The target is a bacterial DUF3303 domain-containing protein.

Target sequence: MLFMVIEKFKDSRAKEIYYRYQQKGRMLPDGLKYIDSWVEVNLNRCFQLMECDDLTLFQEWILEWQDLVEFEVIPVVSSEDAVKVNAQMNAVEDIYDENPF

Starting minibinder: QSLYENMQLLELARIVTERFQNGESLEEIERFLIEERGFSEAEAREVIEILQNAARIAAEEGGRGGNAHETLALVFSILDILERRRAAQ

Predicted structure:
């Protein structure tokens, strides 16, 4: 499953985030995958695309960072997958309409 | 003067970070520092070690580079080196 993770840096703690990251990276538990990220122009937030099948891995990861960062974890789908799912739903409805029982 | 010098150091830290994140080799960046910016081999090596660690983290984590944590860590770590270099002059 894909998630957009919004990271809000606490109260000018950006330097501490830098030093921890430079030393240890993201400290991702196995099964929590980093894909890509974008930083807000004012450097207050990061929008990070991640992949995970076990939500408890987010709980483990947040423990390493919650002193410096506030998190929102938002389940998402790609626009392509959203279109594909809609096309599949329409095809299923057509089958039922053509062969009413 | 010191404000102007601080802005020059920050700009250099940003340039090195950007070249690294745009995929320039560490050898090309090292050559830039030595040949164009007047770094000694020892000074350039300090910067390259920061970039090597960032490359190691990127390889371990996968995903797309240039993220906020990488960018901030690089700019501030390199800036620390540049400030120490200036103070030693």
């Amino acid at each position: 499953m894909l998630f957009m993770v919004i990271e809000k840096f606490k109260d000018s703690r950006a330097k501490e985030i830098y030093y921890r990251y430079q030393q240890k990276g993201r400290m991702l538990p196995d099964g929590l995958k980093y894909i890509d990220s974008w930083v807000e122009v004012n450097l207050n937030r990061c929008f990070q695309l991640m992949e995970c099948d076990d939500l408890t891995l987010f709980q483990e990861w947040i423990l390493e960072w919650q002193d410096l960062v506030e998190f929102e974890v938002i389940p998402v789908v790609s626009s392509e997958d959203a279109v594909k799912v809609n096309a599949q739903m329409n095809a299923v409805e057509d089958i039922y309409d053509e062969n009413p029982f | 003067q010191s404000l102007y010098e601080n802005m020059q150091l920050l700009e250099l830290a940003r340039i090195v970070t950007e070249r690294f994140q745009n995929g320039e080799s560490l050898e090309e960046i090292e050559r830039f520092l030595i040949e164009e910016r007047g770094f000694s081999e020892a000074e350039a090596r300090e910067v390259i070690e920061i970039l090597q660690n960032a490359a190691r983290i990127a390889a371990e984590e996968g995903g797309r580079g240039g993220n906020a944590h990488e960018t901030l860590a690089l700019v501030f770590s390199i800036l620390d080196i540049l400030e120490r270099r200036r103070a030693a002059q």

All structures and binding changes described here are a computational model's predictions, not experimental observations.

The first variant makes two substitutions in the binder, I50->E and A73->M. I50, in helix 3, grazes target Q22, while A73, in helix 4, sits against target Y18, Y21 and Q22. The pair is predicted to destabilize the complex, so the starting design remains the running best. No reliable binding pose emerges. Methionine may be too long for the space alanine fills, though the new charge could also be responsible.

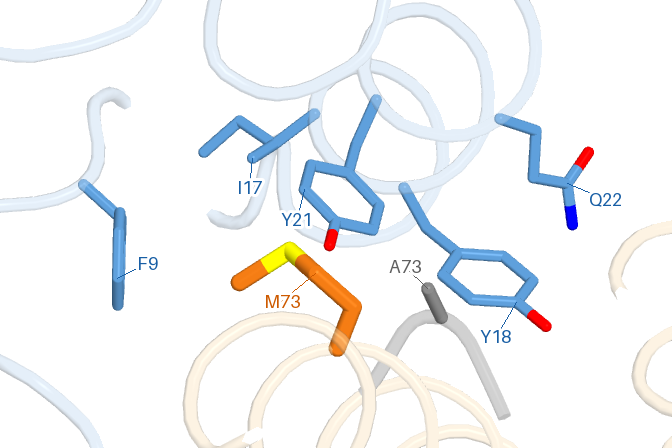
A73->M beside target Y18, Y21 and Q22, with the old side chain in gray, the new one in orange and target residues in blue. Dashes in these pictures mark polar contacts in a single prediction; the discussion ignores those that don't recur across predictions.

N53->L comes with G63->L. N53, in helix 3, hydrogen-bonds to the backbone of target Q22, and G63, in the loop that follows, brushes target Y34 and I35. The model predicts a less stable complex and cannot place the binder with confidence. Leucine's side chain cannot hydrogen-bond, and replacing glycine restricts a loop, so either could be at fault.

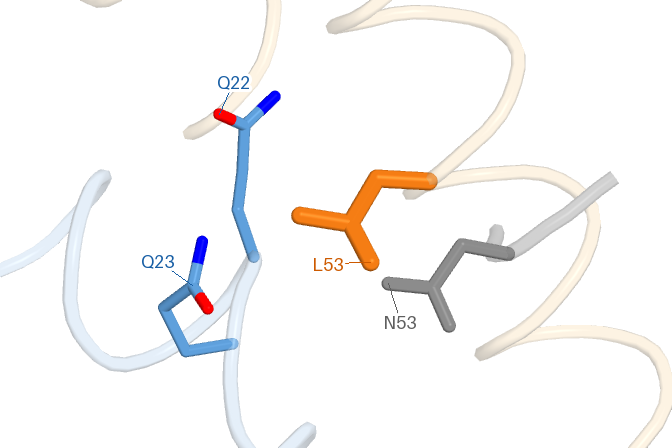
N53->L near target Q22 and Q23.

Next come N67->S and A73->T. The loop residue N67 hydrogen-bonds to target R26 and Y34 and lies against the latter, while A73 meets target Y18, Y21 and Q22. Predicted stability is essentially unchanged, and the variant is not kept. S67 only skims target Y34 and S37, whereas T73 retains alanine's partners. The hydrogen bonds of N67 seem dispensable here, and position 73 apparently has room for a small branched residue.

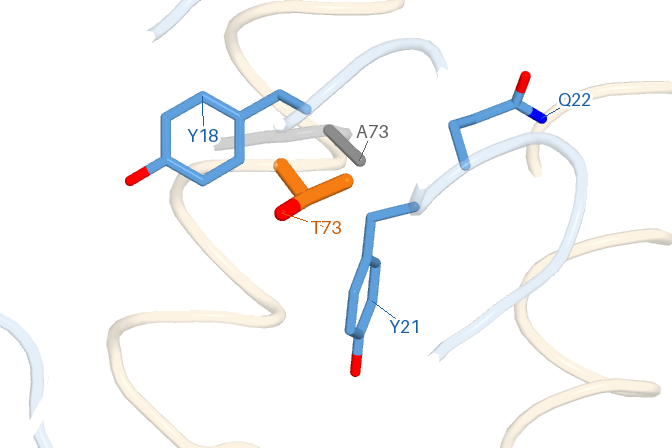
T73 in place of A73, with target Y18, Y21 and Q22.

E70->H changes a helix 4 residue that only lightly touches target Y21. It is predicted to destabilize the complex, leaving the pose uncertain. So faint a contact does not explain the result, although losing a negative charge near target R26 might contribute.

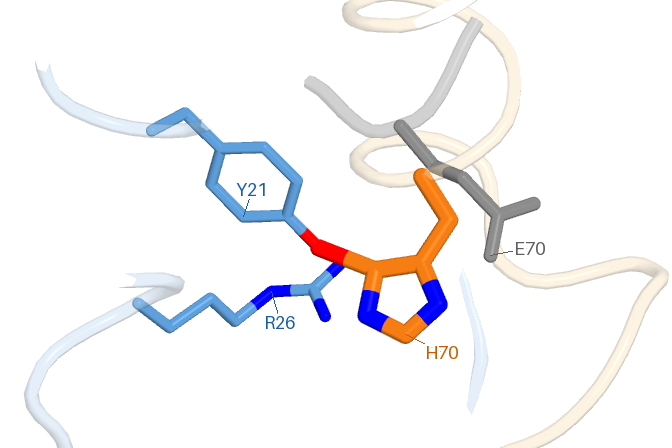
E70->H alongside target Y21 and R26.

N53->A and L72->S alter the residue bonded to the backbone of target Q22 and a helix 4 leucine resting on target Y18 and L43. Together they are predicted to destabilize the complex. No dependable pose is found, plausibly because alanine gives up the hydrogen bond and serine is too small and polar to cover a hydrophobic patch.

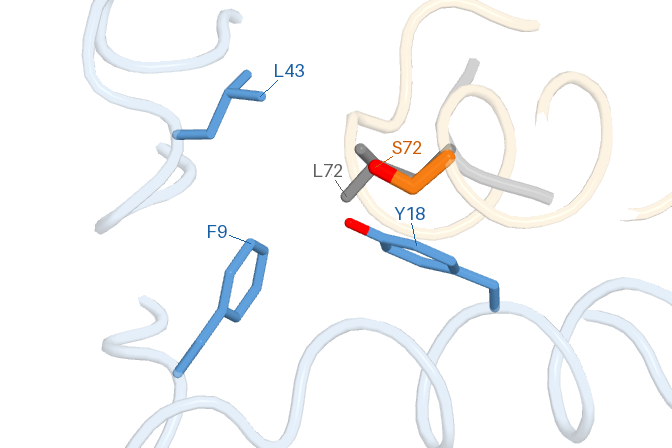
L72->S near target F9, Y18 and L43, with the variant overlaid on the earlier design's pose.

L72->I tests that contact with target Y18 and L43 alone. Destabilization is predicted, and the binder has no well-defined placement. Isoleucine matches leucine in size and hydrophobicity, so shape is the likely cause: it branches next to the backbone, which suits a helix less well and may hamper its reach toward the target.

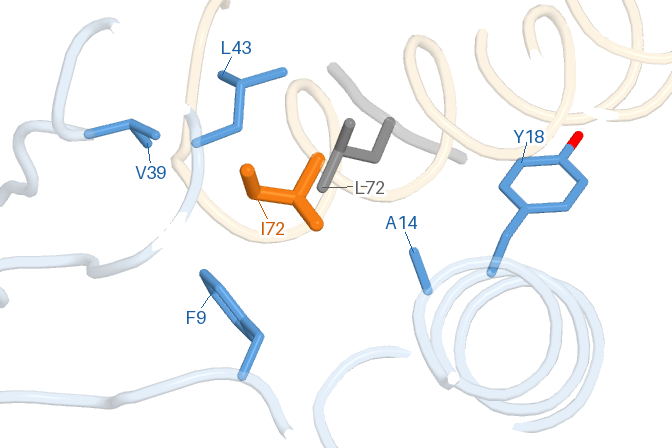
L72->I among target F9, A14, Y18, V39 and L43.

Another variant combines N67->E, L72->M and A73->F. The old residues touch target R26 and Y34, Y18 and L43, and Y18, Y21 and Q22, respectively. The combination is predicted to destabilize the complex and yields no trustworthy pose. Phenylalanine could crowd the tyrosines beside position 73, but this variant cannot separate the three effects.

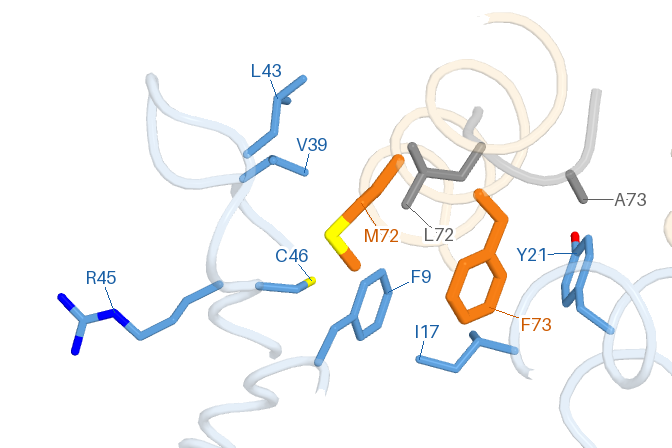
A73->F and L72->M, with target residues including F9, Y21, V39 and L43.

N53->S and N67->Q shorten the side chain bonded to target Q22 and lengthen the one bonded to target R26 and Y34. The complex is predicted to lose stability, and its arrangement becomes uncertain. Both replacements are polar, but hydrogen bonds also depend on distance and angle. Since serine was tolerated at 67, suspicion leans toward position 53.

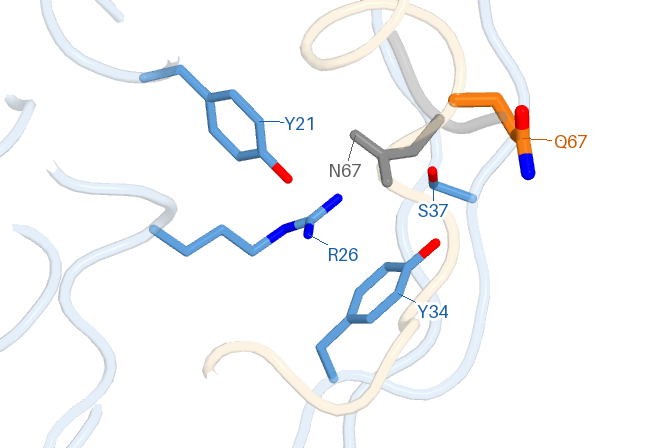
N67->Q by target Y21, R26, Y34 and S37, with the variant superimposed on the earlier pose.

E61->Y, E70->D and L72->R are made together. E61, in helix 3, forms a salt bridge with target R26 and hydrogen-bonds to its backbone. E70 grazes target Y21, and L72 covers target Y18 and L43. The set is predicted to destabilize the complex, with no convincing pose. Removing a salt bridge and putting a charge on a hydrophobic patch are both plausible causes.

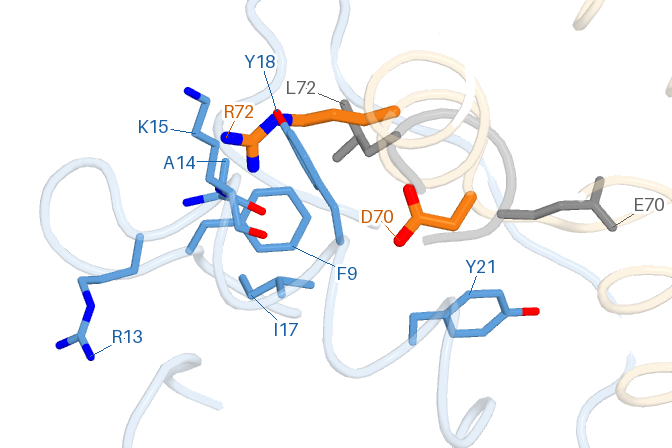
L72->R and E70->D near target F9, Y18 and Y21, with the variant placed on the earlier pose.

In helix 4, A68->F replaces a residue touching target V39, and D80->E one with no lasting target contact. Neither stabilization nor destabilization is predicted, so the starting design stays. F68 spreads over target S37, V39 and C46, and E80 reaches target K15 and Y19. The binder shifts, bringing helix 1 onto target V41 and L43, but R64 loses its salt bridge to target D36 and N67 its hydrogen bond to target Y34. The gains and losses may cancel.

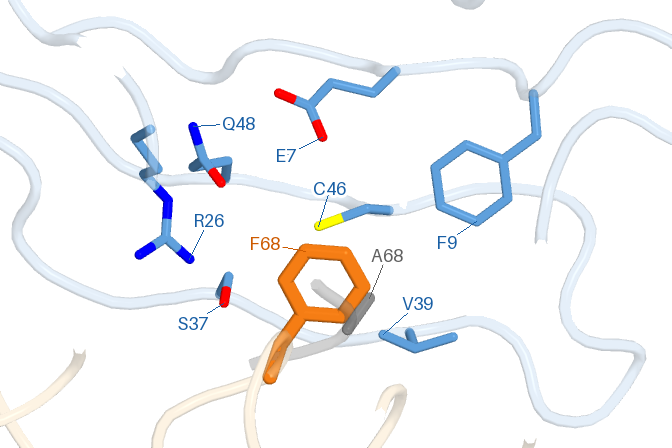
A68->F with target residues including S37, V39 and C46.

L72->M now appears by itself, replacing the leucine against target Y18 and L43. This substitution is predicted to stabilize the complex and gives a new running best. M72 lies against target Y18, and binder H69 gains contact with target R26. A flexible, unbranched hydrophobic chain may let helix 4 settle more comfortably than leucine or isoleucine does. The earlier loss with M72 therefore probably came from the accompanying substitutions.

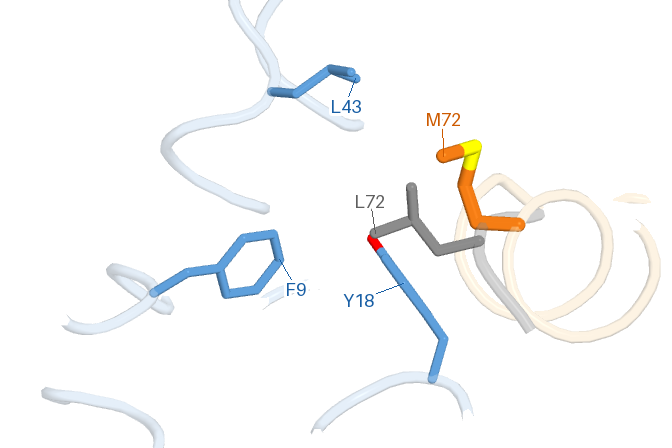
L72->M next to target F9, Y18 and L43.

On this background come G62->L, R64->A and E70->W. G62 and E70 lightly touch target Y34 and Y21, respectively. The loop residue R64 hydrogen-bonds along the target strand at Y34, I35 and S37 and forms a salt bridge with target D36. The variant is predicted to destabilize the complex severely, and no clear pose remains. Losing the arginine, stiffening the loop and adding a bulky tryptophan could each contribute.

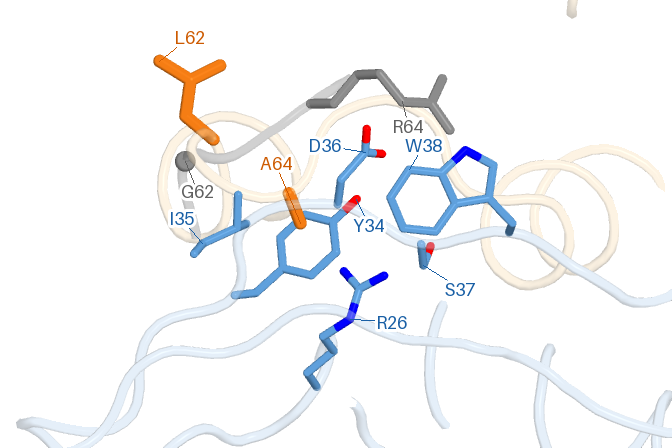
R64->A and G62->L along target Y34 to W38, with the variant overlaid on the earlier pose.

The next variant carries L51->N, G66->E and H69->A. Neither L51, in helix 3, nor G66, in the loop, holds a steady target contact. H69, in helix 4, hydrogen-bonds to target E7 and sits among target Y18, Y21, R26 and C46. These substitutions are predicted to stabilize the complex greatly, and all three enter the running best.

A69 rests on target Y21, E66 skims target Y34, D36 and S37, and N51 stays off the interface. The pose shifts so that binder L3 and N6 engage target V41 and L43, while R64 and I57 give up some contacts. Removing histidine's bulk may allow a better fit, but no substitution is isolated. The same helix 1 contacts arose earlier without a predicted gain, so they are unlikely to be the whole explanation.

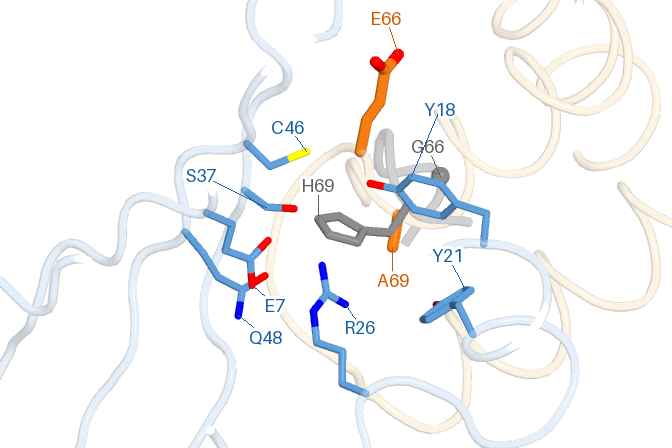
H69->A and G66->E, with target residues including E7, Y18, Y21, R26 and S37.

N6->I is paired with A69->E. N6, in helix 1, hydrogen-bonds to the backbone of target V41 and touches target L43, while A69 meets target Y21. A large destabilization is predicted, and the binder's position is unresolved. Isoleucine cannot make that hydrogen bond, and glutamate may bring unwelcome bulk and charge near target E7.

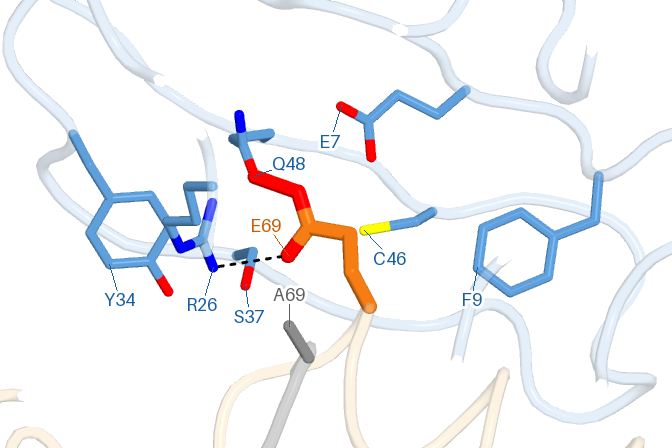
A69->E amid target residues including E7, F9, R26 and C46.

I50->V trims a side chain that just reaches target Q22. The complex is predicted to be about as stable as before, and I50 is retained. V50 settles against target Q22 and binder I57 regains target G25, but N53 loses its hydrogen bond to the backbone of target Q22. This looks like an even trade.

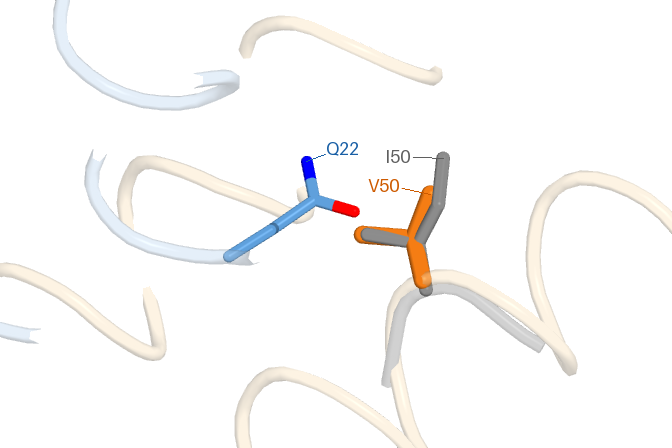
I50->V beside target Q22.

N53->G and G63->S change the residue bonded to the backbone of target Q22 and the loop glycine near target Y34 and I35. They are predicted to destabilize the complex sharply, leaving no credible pose. Because the preceding variant lost that hydrogen bond at no apparent cost, the cause may instead be glycine loosening helix 3 or serine constraining the loop.

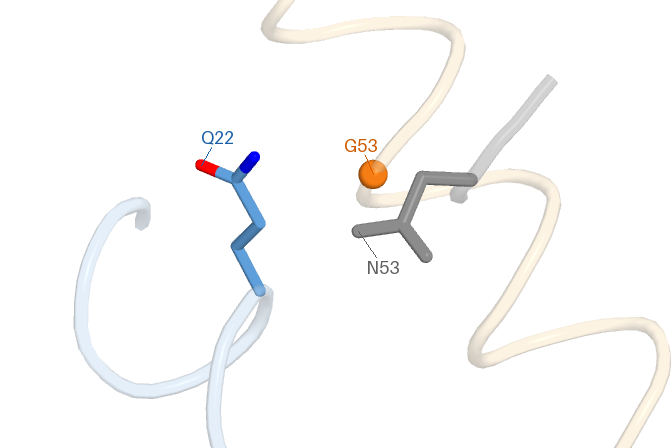
N53->G near target Q22.

Binder Q21->R is combined with F76->M. Q21, in helix 1, has no persistent target contact, and F76, in helix 4, lies on target A14 and Y18. The pair is predicted to stabilize the complex, and both join the running best. M76 keeps those partners and adds target K15, while R21 remains away from the target. Binder A68 gains contact with target V39, though M72 loses target F9 and A73 loses target Y18. Methionine may follow the target helix better than a rigid ring, but an indirect effect of R21 cannot be excluded.

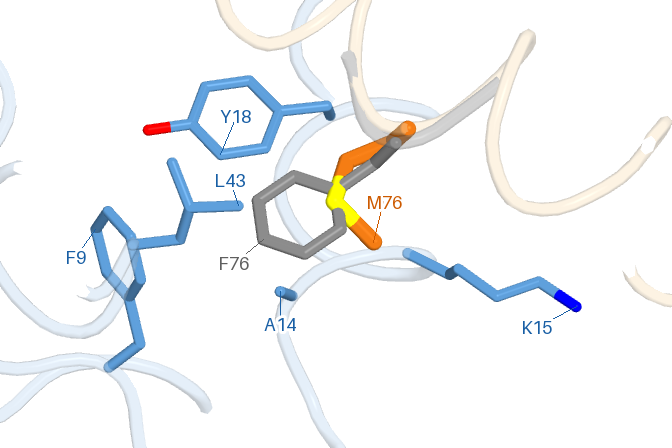
F76->M with target F9, A14, K15, Y18 and L43.

A69->P replaces the alanine that now touches target Y18 and Y21. It is predicted to destabilize the complex greatly. P69 meets target Y34 instead, and the binder loop makes new contacts with target I35, D36 and E51, while N67 loses target R26 and Y34 and I50 loses target Q22. Proline, lacking a backbone NH, probably distorts this part of helix 4, and the new contacts do not appear to compensate.

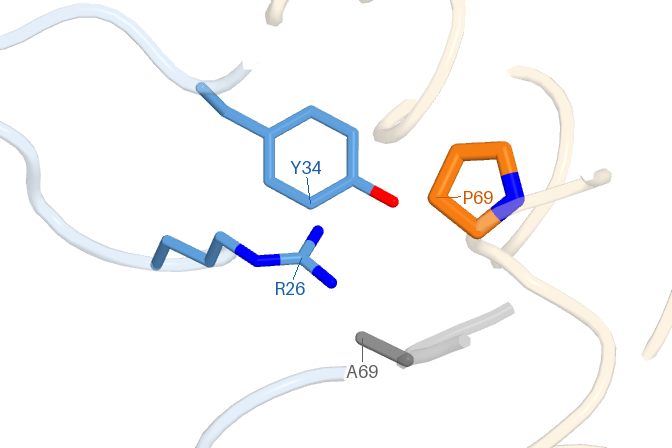
A69->P with target R26 and Y34, the old binder superimposed on the new pose.

The best design overall carries Q21->R, L51->N, G66->E, H69->A, L72->M and F76->M. It is predicted to form a far more stable complex than the start, with a confidently modelled interface.

Final sequence: QSLYENMQLLELARIVTERFRNGESLEEIERFLIEERGFSEAEAREVIEINQNAARIAAEEGGRGENAAETMALVMSILDILERRRAAQ

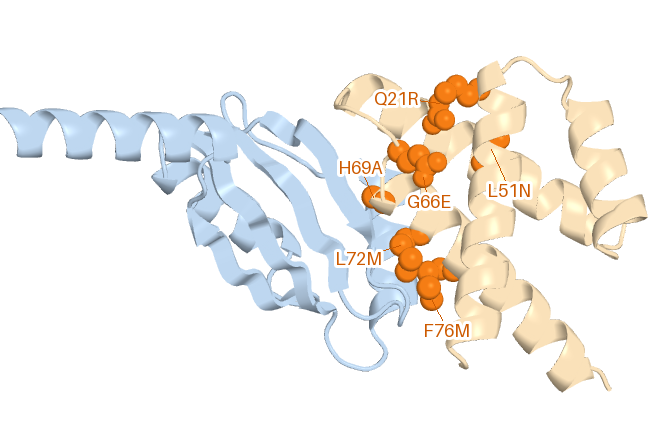
The whole final complex, with the target in pale blue, the binder in pale orange and side chains that differ from the start as orange spheres.

Against this target, the predictions favor a binder whose helix 4 combines small residues with flexible hydrophobic ones. Methionine suits position 72, over target Y18, V39 and L43, and appears to suit 76, along target A14, K15 and Y18. Alanine fits at 69, against target Y18 and Y21, and alanine or threonine at 73, beside target Q22. Binder A68 lies on the target strand from S37 to V39, and L3, M7 and L10 of helix 1 cover target V41 and L43.

Around this core, the favored design keeps asparagines at 6 and 53 to hydrogen-bond with the backbones of target V41 and Q22, with I57 against target Y21 and Q22. The backbone of binder R64 pairs with target I35, and acidic residues meet positive charges: E61 at target R26, and D80 and E83 at target K15.

The predictions argue most directly against isoleucine at 72, proline at 69 and histidine at 70. With less certainty, since these substitutions came in combinations, they also disfavor polar or charged residues at 72, bulky ones at 73, glutamate at 69, and replacing N6, N53, E61, R64 or the loop glycines G62 and G63.